# Shaping a minibinder against a bacterial cytoplasmic protein

The target, a bacterial cytoplasmic protein, presents a site built from both strands and helices, where hydrophobic side chains lie among charged groups and exposed backbone. A binder has to cover the greasy surface while finding partners for the polar groups it takes away from water. Here that task falls to a helical minibinder of 73 residues. Every structure and binding outcome below is computed, and none is measured.

Target sequence: MQRITQDFINKLPVFKNHKDAYDFFEENFKDFRFAGLELLDGQYCRYYDIVYDMNAYGEFLEMKVKAFENKEISNGKSLGDVNIYHRVKIFENGNVYI

Starting binder: MKPIHTIKQFVEEVKKYLSPEEQKVFDELVKENLDFLKKLEKKLSSAYMRLVAVNFIKAAKKSHEEIFKELLN

Modelled complex:
Amino acid sequence: MQRITQDFINKLPVFKNHKDAYDFFEENFKDFRFAGLELLDGQYCRYYDIVYDMNAYGEFLEMKVKAFENKEISNGKSLGDVNIYHRVKIFENGNVYI
Amino acid sequence: MKPIHTIKQFVEEVKKYLSPEEQKVFDELVKENLDFLKKLEKKLSSAYMRLVAVNFIKAAKKSHEEIFKELLN
Repeated sequence: MQRITQDFINKLPVFKNHKDAYDFFEENFKDFRFAGLELLDGQYCRYYDIVYDMNAYGEFLEMKVKAFENKEISNGKSLGDVNIYHRVKIFENGNVYI
Repeated sequence: MKPIHTIKQFVEEVKKYLSPEEQKVFDELVKENLDFLKKLEKKLSSAYMRLVAVNFIKAAKKSHEEIFKELLN
């Protein structure tokens, strides 16, 4: 599966835990990349990127690192981001946010 | 941030941005996510490893802040 759809999101099963959800996504997407951790409301989630455009994604990665090094803050998701990749957040209890 | 191609380099670069207490939190985060980091090391460019490092720095700092708040309460 190359691009996530709303239908796919609507048909997601209930996952028992993070590993259950991770294995499901890894089997369904060929380019499912671990991108890090985020602390949300006192809970860690791991987030992953489903990459649609490898060249643009590479440029996006370098831009994010440079912004961090320059101590700039960027918390928004742009339309360019949606066309380049889709971020999936998986919590320890198996809850998934897309 | 220097190029990161190995987990050793990943750890070295991240620790430069962390206090000793934050480094303890970071060490646990690495332990908990080692399998994912090993997959990254084998398949990905330095740019991607550096992005993951940035995200781990942010996570370690935030987690340390949460622990510190709990101790003060």

Each candidate makes two mutations in the current lead, the best binder so far, and is compared with it. The starting binder is the first lead.

## 1. M1N and N33L

The binder's Met1 makes a backbone hydrogen bond to target Glu69. Its Asn33, in helix 2, rests against target Phe34 and hydrogen-bonds to Arg46. The candidate is predicted to bind far worse, and no reliable complex emerges. Leucine cannot make asparagine's side-chain hydrogen bond, a plausible cause, although M1N may contribute.

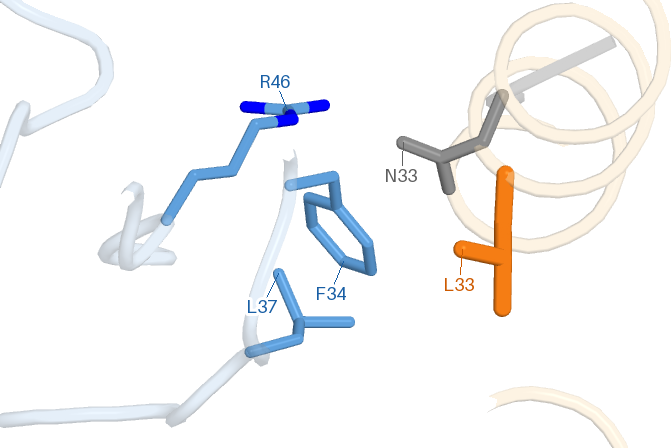
N33L beside target Phe34, Leu37 and Arg46, with the old side chain gray, the new one orange and target residues blue. Throughout, dashed lines are the polar contacts of just the one model drawn; only those that persist from model to model count as bonds in the text.

## 2. F36N and Y48T

Phe36, in binder helix 2, touches target His18, Tyr22, Phe34, Arg46 and Tyr48. The binder's own Tyr48, in helix 3, contacts target Arg33 and Leu61 and hydrogen-bonds to the backbone of Arg33 and Phe34. This candidate is predicted to bind far better and becomes the current lead.

Asn36 still touches target Phe34 and Tyr48, adding a hydrogen bond to the latter, while Thr48 hydrogen-bonds to target Arg33. Binder Lys43 and Ala47 now reach target Arg33 and Leu61, respectively. Removing two bulky rings may let the helices settle more comfortably, but neither mutation can take sole credit.

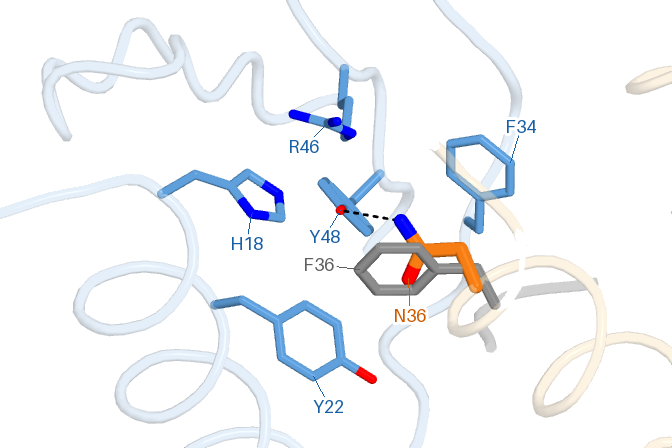
F36N among target His18, Tyr22, Phe34, Arg46 and Tyr48.

## 3. N33E and V52F

Binder Asn33 pairs with target Arg46, and Val52, in helix 3, sits against target Phe34 and Ala35. With both replaced, the design is predicted to bind far worse. Its placement is uncertain, so the new contacts are unknown. Glutamate could in principle attract the arginine, but it may be too long, and phenylalanine may crowd the strand.

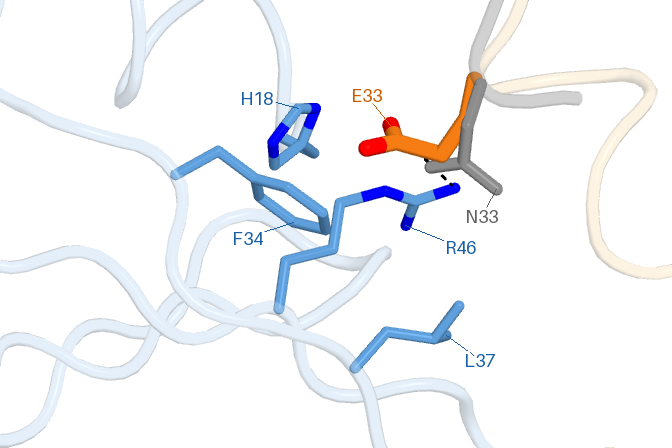
N33E near target His18, Phe34, Leu37 and Arg46.

## 4. V52Y and N55E

Both helix 3 positions face one target strand: Val52 touches its Phe34 and Ala35, and Asn55 hydrogen-bonds to the Ala35 backbone. Predicted binding is far worse, with no dependable arrangement of the chains. Tyrosine may not fit valine's space, and glutamate would put a charge beside the backbone while losing the amide's ability to donate a hydrogen bond.

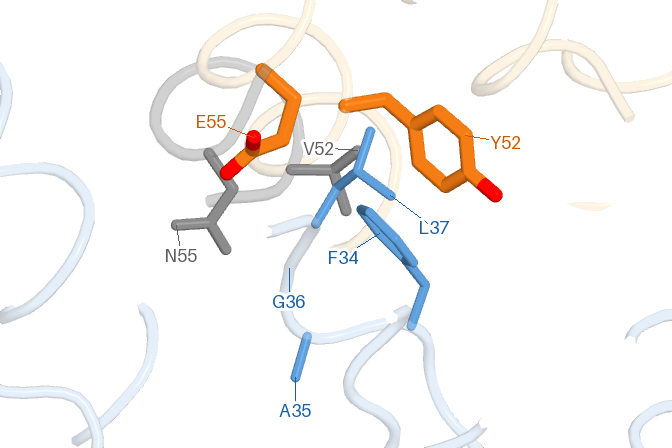
V52Y and N55E along target Phe34, Ala35, Gly36 and Leu37.

## 5. K39M and V52F

Lys39, in binder helix 2, touches and hydrogen-bonds to target Tyr22, while Val52 meets target Phe34 and Ala35. The pair is predicted to bind far worse and yields no trustworthy complex. Methionine gives up the hydrogen bond, but an aromatic residue at 52 has now fared badly beside three different mutations, suggesting that space there is tight.

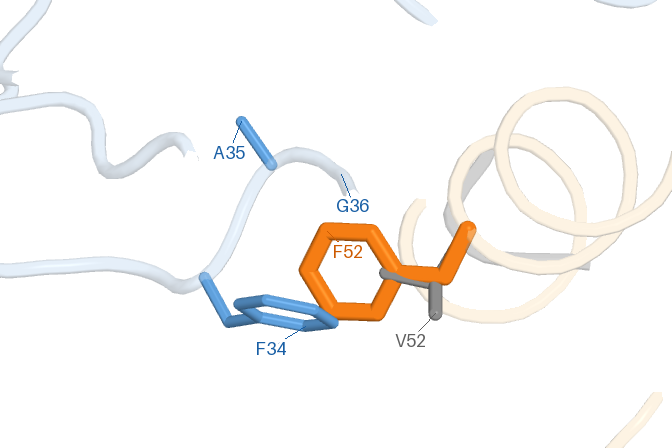
V52F beside target Phe34, Ala35 and Gly36.

## 6. N33M and A59V

Binder Asn33 contacts target Phe34 and Arg46, and Ala59, in helix 3, lies against target Leu37. This candidate is predicted to bind far worse, leaving its position on the target unresolved. Losing the amide at 33 is a likely factor, though the branched valine could also fit poorly.

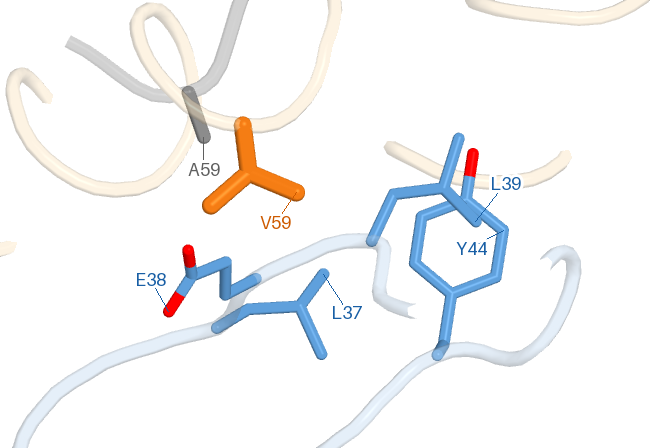
A59V near target Leu37, Glu38, Leu39 and Tyr44.

## 7. N36F and E66D

Binder Asn36 touches target Phe34 and hydrogen-bonds to target Tyr48. Glu66, late in helix 3, contacts target Leu39. The result is predicted to bind worse.

Phe36 regains its original broad contacts but lacks the hydrogen bond. The shorter Asp66 only grazes target Leu39, and binder Lys62 loses its bond to that residue's backbone. Either mutation could be responsible, but touching more residues from position 36 evidently does not guarantee a better prediction.

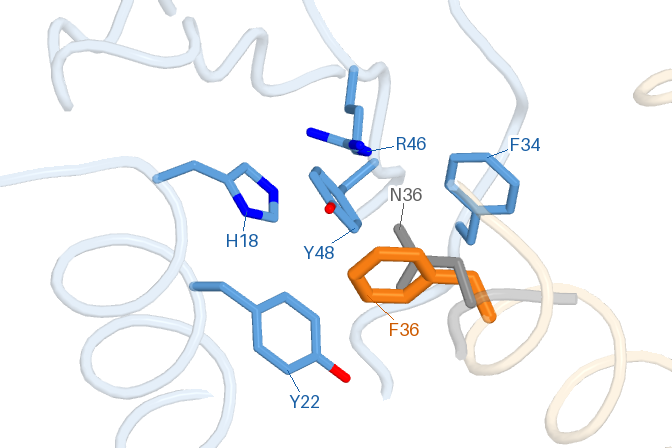
N36F among target His18, Tyr22, Phe34, Arg46 and Tyr48.

## 8. N33D and A47L

Binder Asn33 hydrogen-bonds to target Arg46, and Ala47, early in helix 3, touches target Leu61. Compared with the current lead, this design is predicted to bind worse.

Locally it looks attractive: Asp33 forms a salt bridge with target Arg46, and Leu47 reaches target Gly58, Leu61 and Glu62. However, the binder loses hydrogen bonds from its Glu32 backbone to target Arg46 and from Thr48 to target Arg33. Those losses may outweigh the gains.

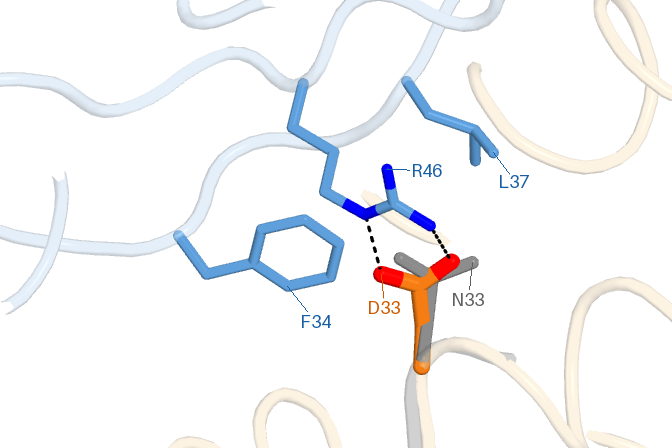
N33D beside target Phe34, Leu37 and Arg46.

## 9. K43Q and S63Y

Lys43, in binder helix 2, lies against target Arg33, bringing two positive charges together. Ser63, in helix 3, hydrogen-bonds to target Tyr44. The candidate is predicted to bind worse.

Gln43 replaces the repulsion with a hydrogen bond, and Tyr63 touches target Leu39 and Tyr44. Yet binder Thr48 loses its bond to Arg33, and Asn36 and Ala47 lose packing against target Tyr48 and Leu61, respectively. The mutations may disturb more than they repair.

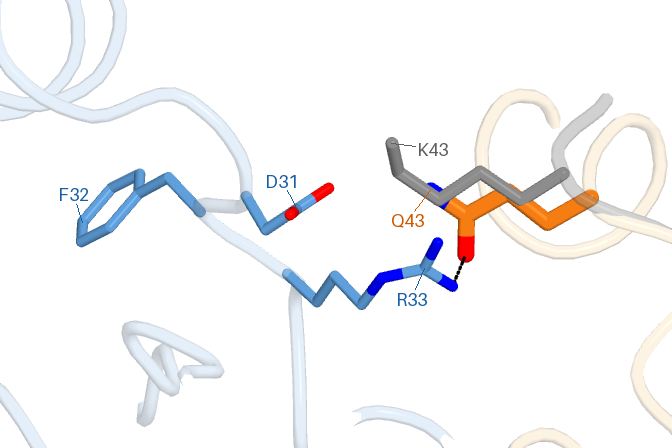
K43Q near target Asp31, Phe32 and Arg33.

## 10. A47N and A59H

These helix 3 alanines touch target Leu61 and Leu37, respectively. Predicted binding is essentially unchanged, so the current lead stays.

Both new side chains keep the same partners. Binder Asn55 shifts its hydrogen bond from the backbone of target Ala35 to that of Leu37, Ser45 gains a bond to target Arg33, and Lys62 loses its bond to target Leu39. The exchanges seem to cancel.

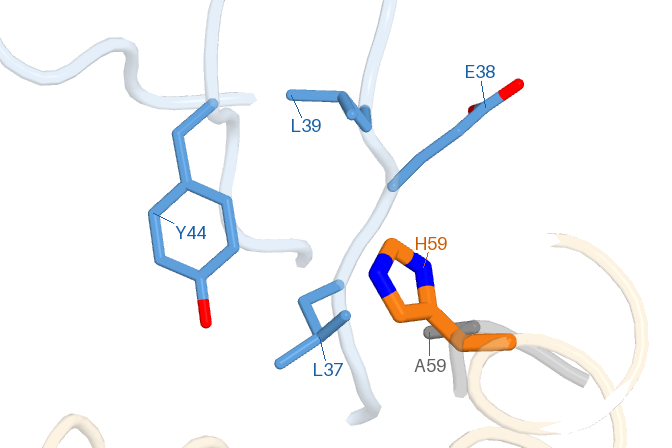
A59H near target Leu37, Glu38, Leu39 and Tyr44.

## 11. N36D and F56A

Binder Asn36 hydrogen-bonds to target Tyr48, while Phe56, in helix 3, covers target Phe34 and Leu37. This version is predicted to bind far worse, and no well-defined complex results. Alanine probably leaves a gap over the hydrophobic patch, and aspartate may add the cost of partly burying a charge.

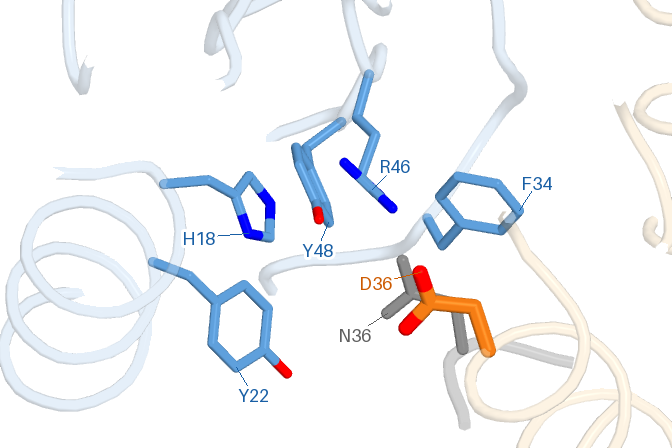
N36D among target His18, Tyr22, Phe34, Arg46 and Tyr48.

## 12. R50V and L51R

In binder helix 3, Arg50 forms a salt bridge with target Glu62 and touches Val65, and Leu51 rests on target Leu61. Changing both gives a design predicted to bind far worse, with no credible docking geometry. Valine cannot keep the salt bridge, and arginine brings charge to a hydrophobic contact, either of which could explain the drop.

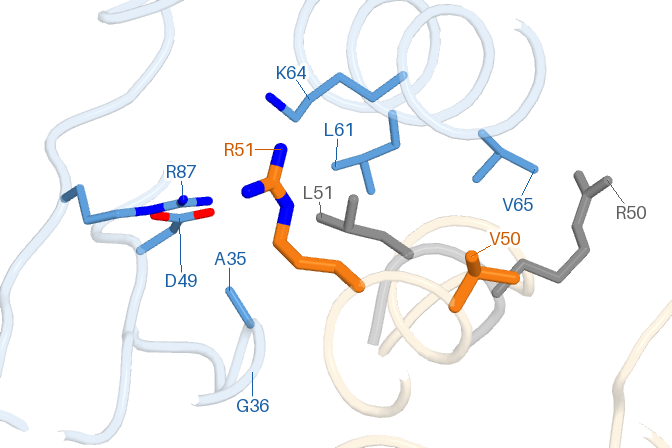
R50V and L51R, overlaid on the earlier design's pose, with target residues including Leu61, Lys64, Val65 and Arg87.

## 13. L40G and R50N

Leu40, in binder helix 2, only brushes target Phe34, whereas Arg50 engages target Glu62 and Val65. The candidate is predicted to bind far worse and cannot be placed reliably. Loss of the salt bridge is again a suspect, though glycine could also destabilize helix 2.

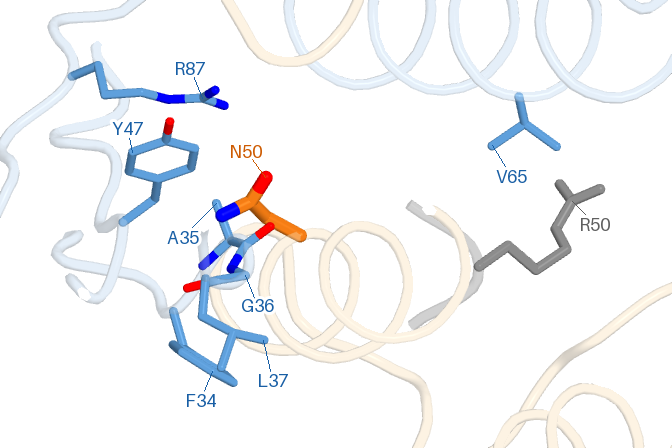
R50N, overlaid on the earlier design's pose, with target residues including Phe34, Ala35, Val65 and Arg87.

## 14. L51Y and S63K

Binder Leu51 touches target Leu61, and Ser63 hydrogen-bonds to target Tyr44. This pair is predicted to bind better, and both mutations enter the current lead.

Tyr51 keeps the Leu61 contact, extends to target Ala35 and Lys64, and hydrogen-bonds to Arg87. Lys63 lies along target Leu39 and Tyr44, and binder Arg50 gains a salt bridge with target Glu69. Tyrosine plausibly suits this spot because its ring spans strand and helix while its hydroxyl finds a partner, although Lys63 may share the credit.

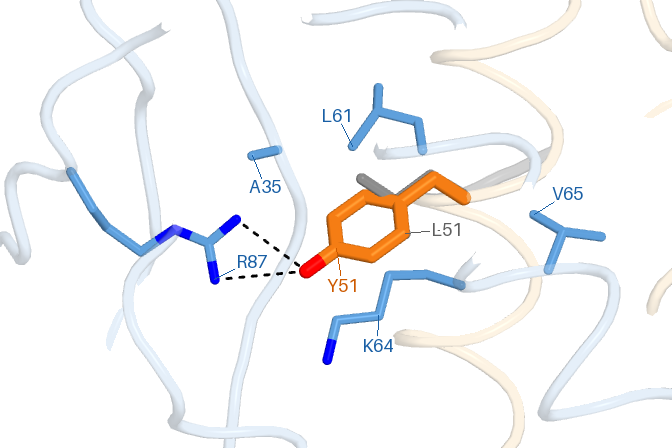
L51Y among target Ala35, Leu61, Lys64, Val65 and Arg87.

## 15. K39I and Y51M

Binder Lys39 hydrogen-bonds to target Tyr22, and Tyr51 links target Ala35, Leu61, Lys64 and Arg87. The candidate is predicted to bind worse.

Ile39 scarcely reaches Tyr22. Met51 contacts target Leu61, Lys64 and Val65, while binder Val54 loses touch with Val65. Each mutation removes a hydrogen bond, and hydrophobic contact alone apparently does not compensate.

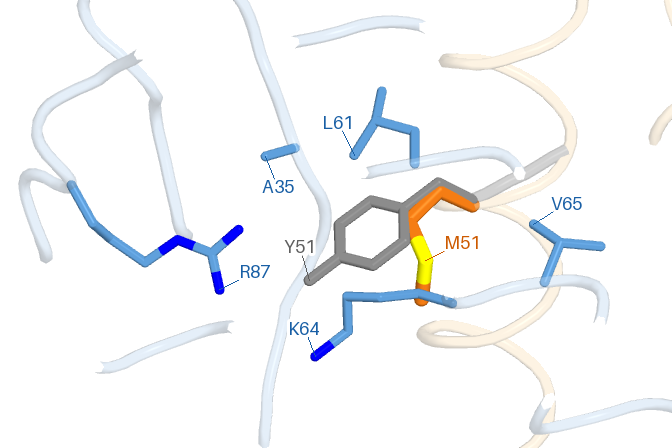
Y51M among target Ala35, Leu61, Lys64, Val65 and Arg87.

## 16. L44G and T48E

Leu44, in the binder loop between helices 2 and 3, has no lasting target contact. Thr48 hydrogen-bonds to target Arg33 and touches Leu61. Predicted to bind better, this candidate becomes the current lead.

Glu48 forms a salt bridge with target Arg33 and lies against Tyr57 and Leu61, while Gly44 just skims Arg33. Binder Lys43 loses its contacts with target Asp31 and Arg33. Charge pairing at 48 is a likely benefit, though glycine may also help the loop turn.

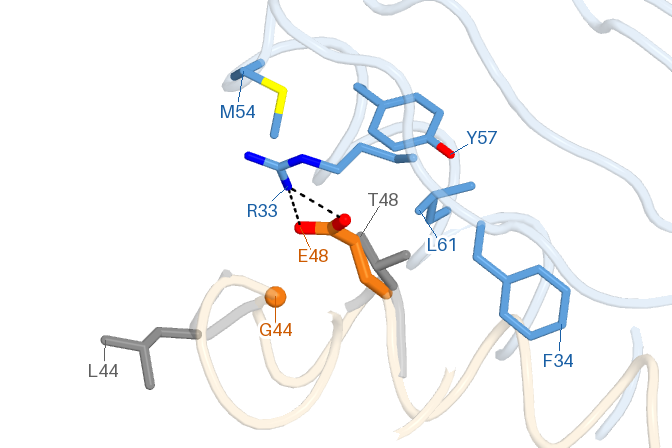
L44G and T48E near target Arg33, Phe34, Met54, Tyr57 and Leu61.

## What the predictions favor

The best design overall is candidate 16, which carries F36N, L44G, Y48E, L51Y and S63K relative to the start. It is predicted to bind far better than the starting binder, with a confidently modelled interface.

Final binder: MKPIHTIKQFVEEVKKYLSPEEQKVFDELVKENLDNLKKLEKKGSSAEMRYVAVNFIKAAKKKHEEIFKELLN

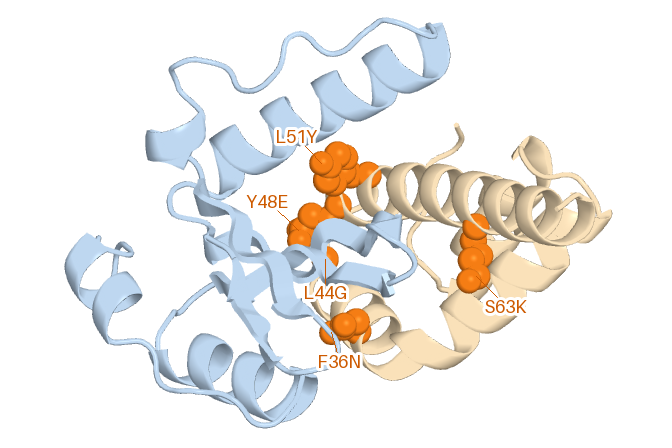
The final complex, with the target pale blue, the binder pale orange and side chains that differ from the start as orange spheres.

Binder helix 3 carries most of the interface. Against the target strand running from Phe34 to Leu37, the predictions favor a compact Val52, a large hydrophobic Phe56 and an Asn55 that bonds to backbone. Toward the target helix, they favor Arg50 paired with target Glu62, and a Tyr51 that combines packing with a bond to target Arg87. Binder Tyr17, Val54 and Ile57 cover target Phe68, but these positions are untested.

Around this core, the predictions favor well-matched polar groups on the binder: asparagines at 33 and 36 for target Arg46 and Tyr48, Lys39 for target Tyr22, Glu48 for target Arg33, and Lys63 along target Leu39 and Tyr44. Binder positions 47 and 59 tolerate some change.

Because mutations come in pairs, each preference is an inference. The most consistent warnings are against aromatic rings at binder position 52 and against replacing Asn33 or Arg50. The predictions also tend to disfavor trading a hydrogen-bonding side chain for a purely hydrophobic one.